Target: beta/gamma crystallin 'Greek key' domain-containing protein from Hyphomicrobiales.

Target sequence: MIFMTNRRLFQAFLLAASALALSGSAQAQMLTGPEIKELFSGNTVAGIYVAGNFFSEFHSSDGRALGDNGYTLNVDACWNTDGDKACYHYGQPKDRRTYCFTVEKNGDSYSLRTSDTGRLNAVASIEKGNPRNHTDGGKRWSCDDLMSRRGAVPHMARLK

Starting binder: QSEAALEKILQAMARHPDAARAFEARIRAHFEAHPGPPDPDAVEAFVRREDERLRDIFEGEGLDDEEREDYLYFEVFSYAIENGIIPRPE

A model of the two together, with the target as the first chain:
């Protein structure tokens, strides 16, 4: 009796510890900035806005988002990461409008929530590469000022 | 709660992007074939056909009858509003 009881209690403890570990890793997971960059760069993010519109955007490693934003073709869209957020920038550099989202993995889907309010904005999946053949439509724009390069020399050094 | 219910449905359909895009194209074709104010009976018949067409996806994702119907009408009415077929609610 004591031998069987001790072995069963020990095995139950190991199973409970394993179940707790698996439960922790099986839930929805917030992505870090580096994880977002690895997941999106060179791939297509395709999904559904909470407004019901469908979208599909190839995330070029040069910082451009190519494709269909659910309304029109992109002509100036840039993307990057800022902290643990995916950020999208529209318009010319002087007047850019920027929208940032947290990215939460739920199985094979990703929930994008507005970083300032936490409200759900879209749910998406990731397609490897550019299977929908998104292009820039012969237009060119640059996102170099938004990439990880240092674009400005400190103005204080120049003024002094 | 309604955001959580919508998120569950969108998570399911985001895993099937080609099917979701094909459904949007069929919604467009429905309204192009039925100009003027939406006919409720024609919309209901369309929704029933789409429920049958998408059944394997809905069952594979574990969506119940209410969730499936809610998704189908959500997309039809969202399309109609965004394209000026019905007025946007205030």

All structures and effects here came from computer predictions, not from measurements at the bench.

## Step 1: E82N

The starting binder served as the first template, the best design so far against which a substitution was judged. Its E82, in helix 4, only grazed target N53 and Y71. Changing it to asparagine was predicted to be very helpful, and the variant became the template. N82 hydrogen-bonded to target N53 and the backbone of target A51, while binder R21 lost its salt bridge to target D68. The shorter, neutral amide probably suited this spot because it can donate hydrogen bonds, which a carboxylate cannot.

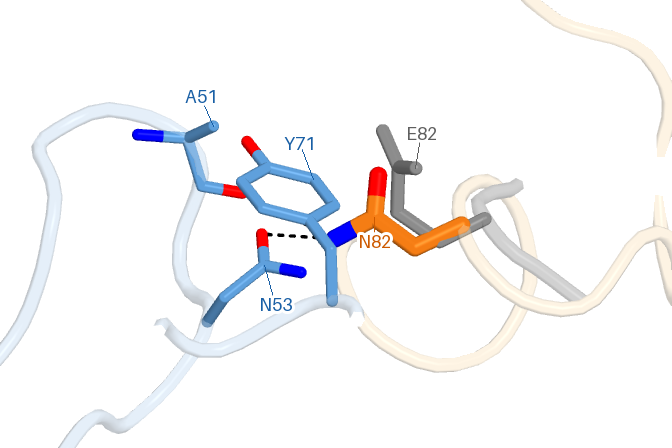
E82N, with the old side chain in gray, the new one in orange, and target A51, N53 and Y71 in blue. Here and below, any dashes link polar atoms that lie close in one sampled model; the text follows the consensus of the predictions, so the two can differ.

## Step 2: Q11F

Binder Q11, in helix 1, lay against target N106 and V123. Phenylalanine here was predicted to be very harmful, so the template was kept. The variant could not be placed on the target with confidence. A rigid ring may have been too bulky for the space beside the target's strands.

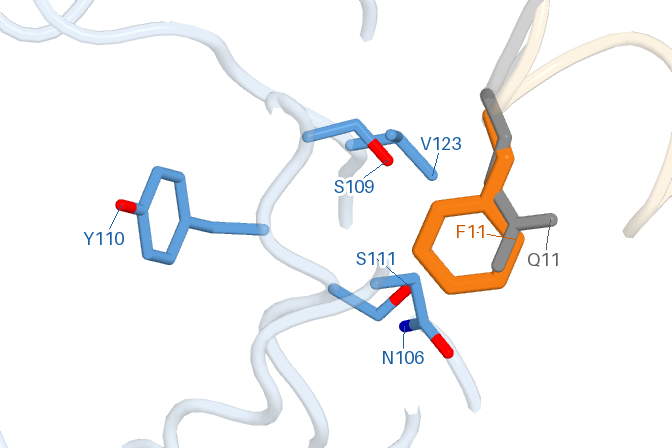
Q11F laid onto the template's pose, near target N106, S109, S111 and V123.

## Step 3: F74L

Leucine replaced binder F74, a helix 4 residue that rested on target G52. The substitution was predicted to be strongly harmful and was dropped. L74 still reached target G52, but the binder shifted and its D18 lost a salt bridge to target R132. Glycine leaves the backbone exposed, and a flat ring likely covered that surface better than a branched side chain.

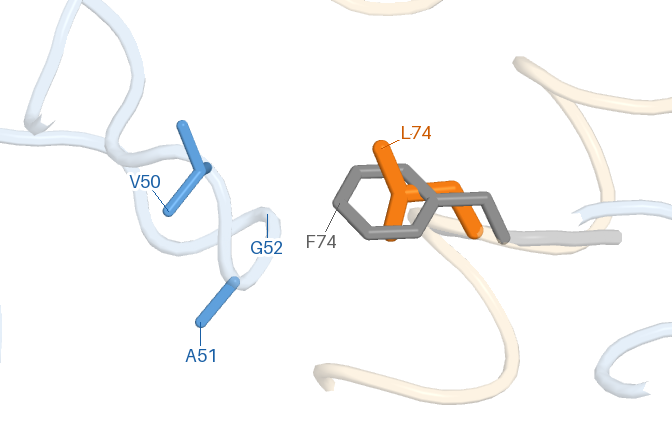
F74L beside target V50, A51 and G52, with the template laid onto the new pose.

## Step 4: A14M

Binder A14, in helix 1, sat against target V123 and A124 and made a backbone hydrogen bond to target S125. Methionine was predicted to be very harmful, and alanine stayed. M14 touched those residues as well as target G47 and I48, but the hydrogen bond was gone and the binder had moved. The longer side chain probably kept the helix from seating closely.

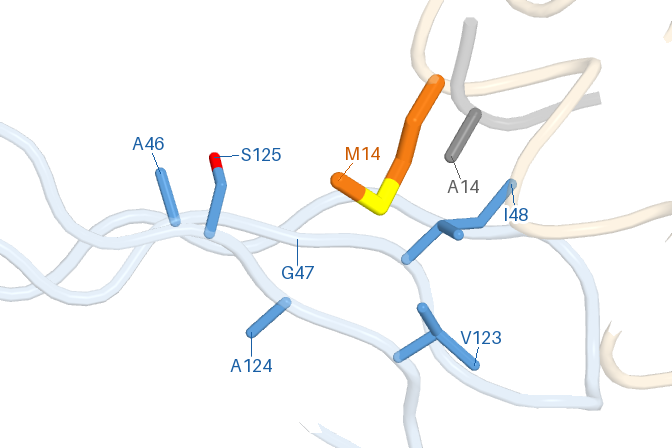
A14M among target G47, I48, V123, A124 and S125, with the template laid onto the new pose.

## Step 5: L6I

In helix 1, binder L6 touched target V50. Swapping it for its isomer isoleucine was predicted to be harmful, leaving the template unchanged. I6 had no consistent contact with the target. Isoleucine branches closer to the backbone, so it may have lacked leucine's reach toward the valine.

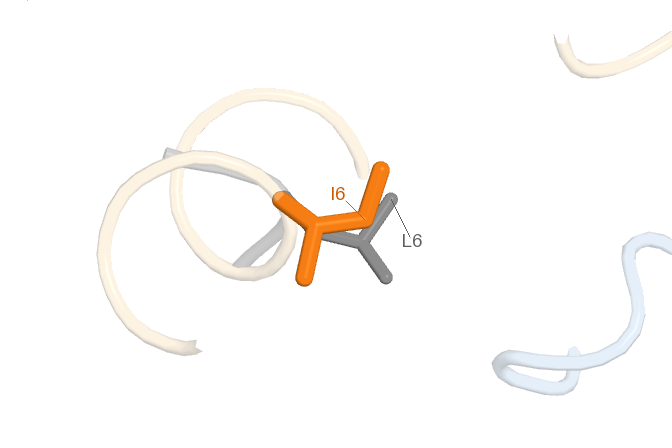
L6I with the template laid onto the new pose and no target residue near enough to be drawn.

## Step 6: E75F

Binder E75, in helix 4, leaned on target F54 and was changed to phenylalanine. This was predicted to be helpful, and the template became E75F/E82N. F75 contacted both I48 and F54 of the target, as binder M13 now did too, and binder R15 gained a hydrogen bond to the backbone of target N106. An aromatic ring was probably a better partner for this hydrophobic patch than a charged group, which is costly to shield from water.

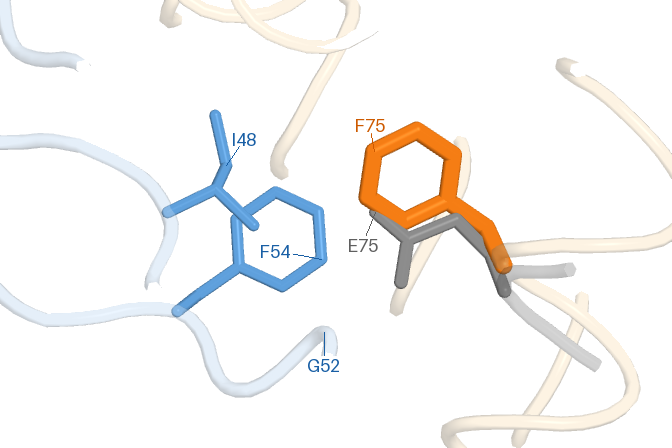
E75F with target I48, G52 and F54.

## Step 7: R21E

Binder R21, in helix 2, hydrogen-bonded to the backbone of target F55 and lay against the like-charged target R132. Reversing its charge with glutamate was predicted to be harmful, so arginine was retained. E21 formed a salt bridge with target R132, and the binder changed position. That movement may have cost more than the new pairing returned, though the contacts alone did not explain the result.

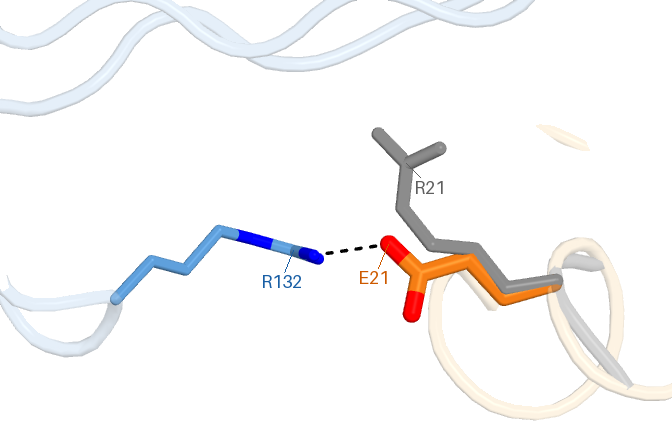
R21E and target R132, with the template laid onto the new pose.

## Step 8: Q11F

Phenylalanine was tried at binder position 11 on the E75F/E82N template, where the glutamine touched target S109 and V123. The predicted effect was again very harmful, and the variant was set aside. F11 met target N106, S109 and V123, but the binder was displaced, and its A14 lost hold of target V123, A124 and S125. This suggested that the ring pried the next helical turn away from the surface.

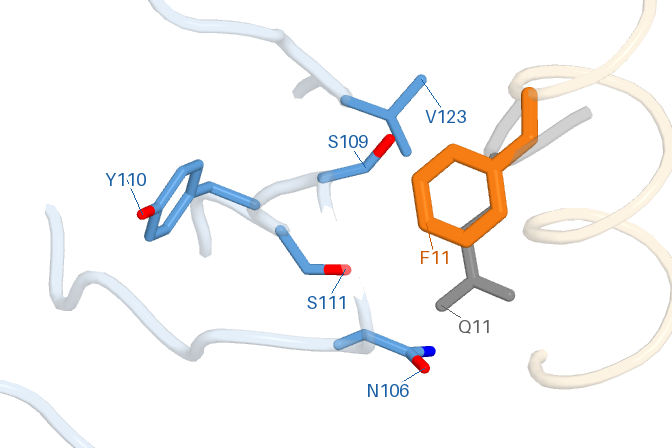
Q11F with target N106, S109, S111 and V123.

## Step 9: A14R

Arginine took the place of binder A14, which adjoined target V123 and A124 and had a backbone hydrogen bond with target S125. It was predicted to be severely harmful and was not carried forward. No reliable arrangement of the complex emerged. As with methionine, the likely problem was a long side chain in a space suited to a methyl group.

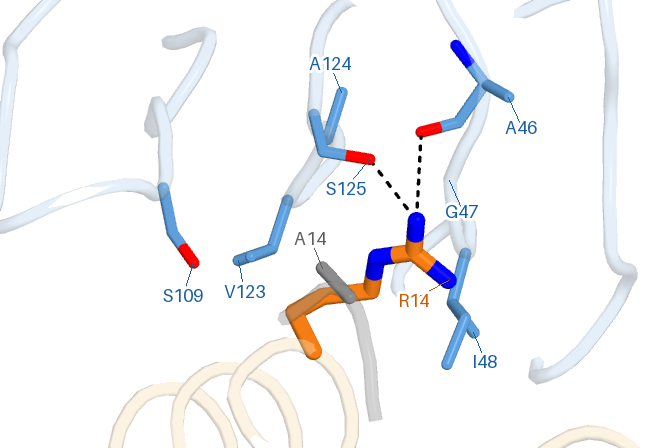
A14R with target G47, I48, V123, A124 and S125.

## Step 10: M13W

Binder M13, in helix 1, contacted target I48 and F54. Enlarging it to tryptophan was predicted to be very harmful, and the template stood. W13 kept both partners, but the binder moved: its R15 no longer lay against target D108 and S109, and its N82 lost the hydrogen bond to target A51. The patch apparently accommodated flexible methionine, whereas the large indole fitted only at the expense of other contacts.

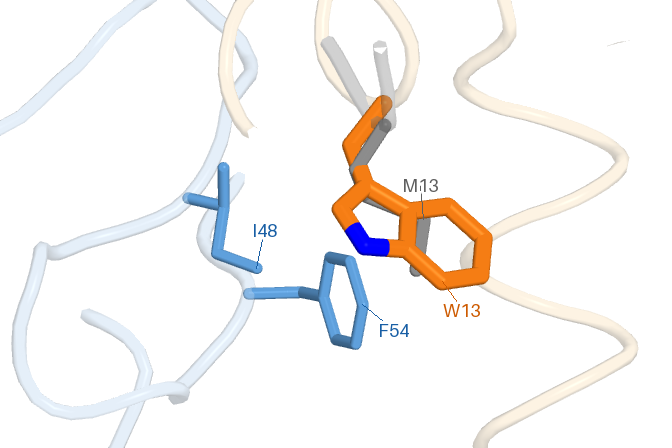
M13W against target I48 and F54, with the template laid onto the new pose.

## Step 11: E7Q

Binder E7, in helix 1, formed a salt bridge with target R113, hydrogen-bonded to target S111 and touched target L120, while sitting near the like-charged target E104. Its neutral counterpart glutamine was predicted to be harmful and was not adopted. Q7 preserved the contacts with target S111 and L120 but not the salt bridge. Attraction to the arginine therefore seemed to outweigh repulsion from the nearby glutamate.

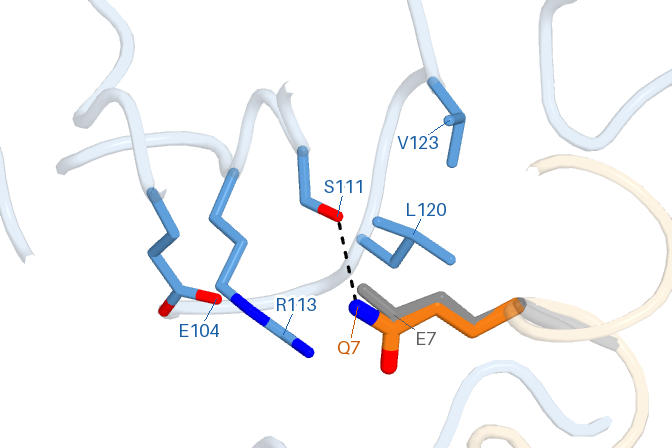
E7Q near target E104, S111, R113 and L120, with the template laid onto the new pose.

## Step 12: R21H

Histidine replaced binder R21, which bonded to the backbone of target F55 and lay beside target R132. The substitution was predicted to be harmless but brought no gain, so the template kept arginine. H21 gave up those contacts and settled against target F54. Ring contact and relief from charge repulsion may have offset the lost hydrogen bond. Losing that bond was thus unlikely to be the whole reason glutamate had fared poorly here.

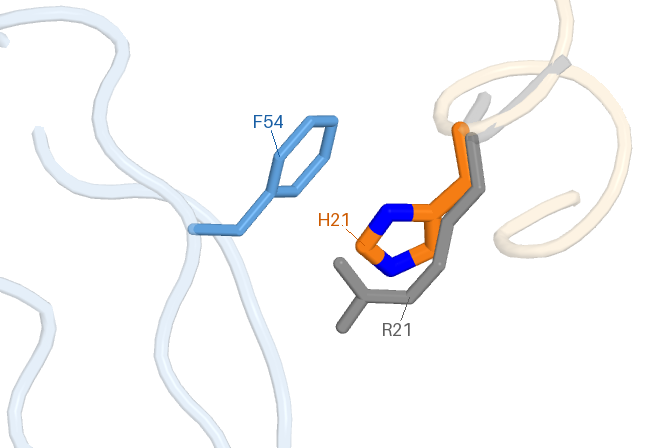
R21H and target F54, with the template laid onto the new pose.

## Step 13: A14E

Binder A14, next to target V123, A124 and S125, was changed to glutamate. The prediction was strongly harmful, and alanine remained. The variant's position on the target was too uncertain to interpret. Since neutral, positive and negative replacements had all done badly, size was a more plausible cause than charge.

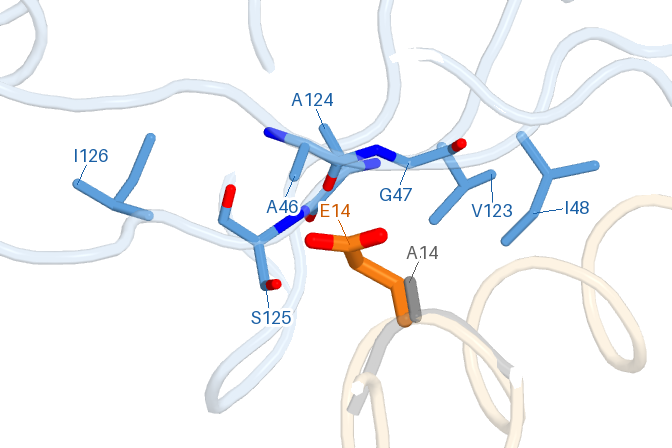
A14E laid onto the template's pose, among target G47, I48, V123, A124 and S125.

## Step 14: R15Y

In helix 1, binder R15 ran along target D108 and S109 and hydrogen-bonded to that serine and to the backbone of target N106. Tyrosine in its place was predicted to be very harmful and was discarded. Y15 retained only the contact with target D108. This polar, acidic turn probably favored arginine's positive charge and flexible hydrogen-bond donors over a stiff phenol ring.

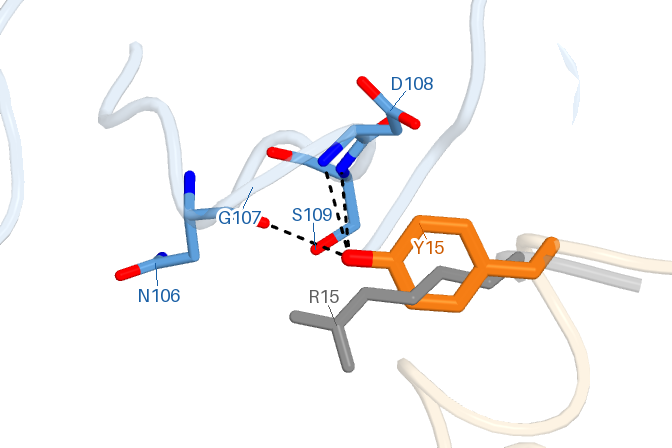
R15Y with target N106, G107, D108 and S109.

## Step 15: Q11L

Leucine was substituted for binder Q11, which touched target S109 and V123. It was predicted to be very harmful, so glutamine stayed. L11 contacted target N106, S109 and V123, yet its neighbors suffered: binder M13 lost contact with target F54, binder A14 with target V123, and binder R15 no longer lay against target S109. Taken with the phenylalanine results, this hinted that the partly polar site preferred a slender polar side chain to a bulky hydrophobic one.

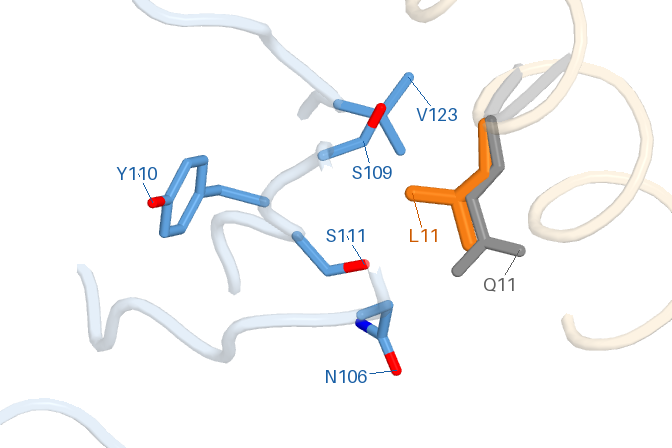
Q11L with target N106, S109, S111 and V123.

## Step 16: P17I

Binder P17, in helix 2, made only glancing contact with target S125, E127 and R132. Isoleucine was predicted to be helpful there and joined the template. I17 reached target G47, I48 and F54, and binder R21 also came against target F54. In exchange, binder M13 lost contact with target F54 and binder F75 with target I48. Isoleucine likely filled space over the hydrophobic patch that proline had left open.

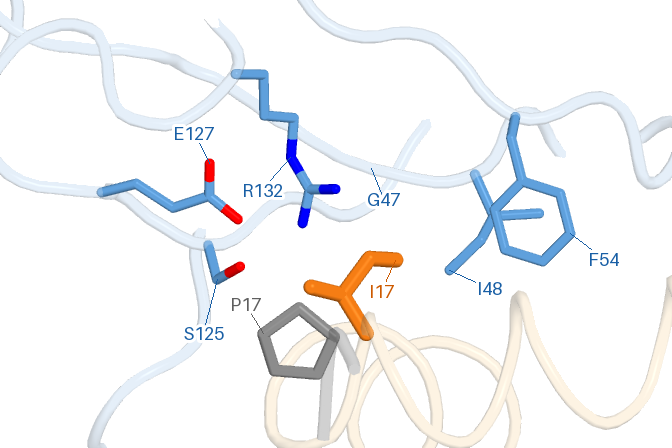
P17I with target G47, I48, F54, S125, E127 and R132.

## Step 17: S78A

Binder S78, in helix 4, brushed target A51 and G52. Trimming it to alanine was predicted to be harmless, an essentially neutral change, and the template was left as it was. A78 touched the same residues just as lightly, suggesting that the hydroxyl contributed little in this design.

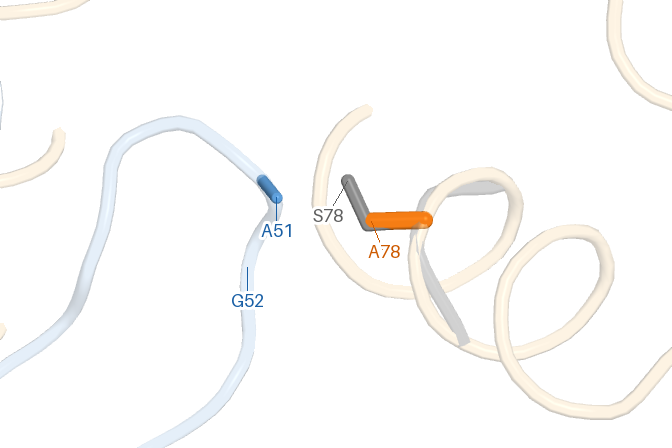
S78A near target A51 and G52, with the template laid onto the new pose.

## Final design

The best design of the series was P17I/E75F/E82N, predicted to be far better than the starting binder.

Final sequence: QSEAALEKILQAMARHIDAARAFEARIRAHFEAHPGPPDPDAVEAFVRREDERLRDIFEGEGLDDEEREDYLYFFVFSYAINNGIIPRPE

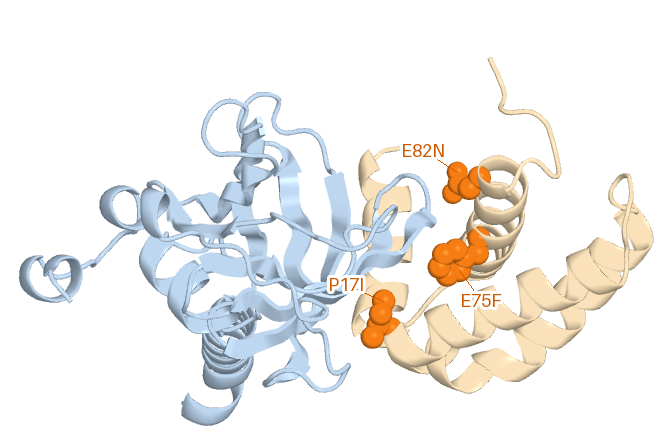
The final complex, with the target in pale blue, the binder in pale orange, and binder I17, F75 and N82 as orange spheres.

## What the predictions favored

The predictions favored nonpolar cover for target I48 and F54, supplied by binder I17, F75 and the flexible M13. Nearby, they preferred leucine at binder position 6 against target V50, and an aromatic ring at 74 over target G52. Binder L10 also lay on target I48, V50 and V123, but was never varied.

Around this core, they favored matched polar groups on the binder: asparagine at 82 for target A51 and N53, glutamate at 7 for target R113, and glutamine at 11 and arginine at 15 for the target's turn from N106 to S109. Binder position 14 appeared to need a very small side chain beside target V123 to S125. There was some freedom at binder 78, which accepted alanine, and at 21, which accepted histidine but not glutamate.

The binder changes they disfavored were long side chains at 14, bulky hydrophobic ones at 11, tryptophan at 13, tyrosine at 15, isoleucine at 6, and removal of the charge at 7 or the ring at 74. Extra contact at the substituted position did not pay when it unseated the rest of the binder.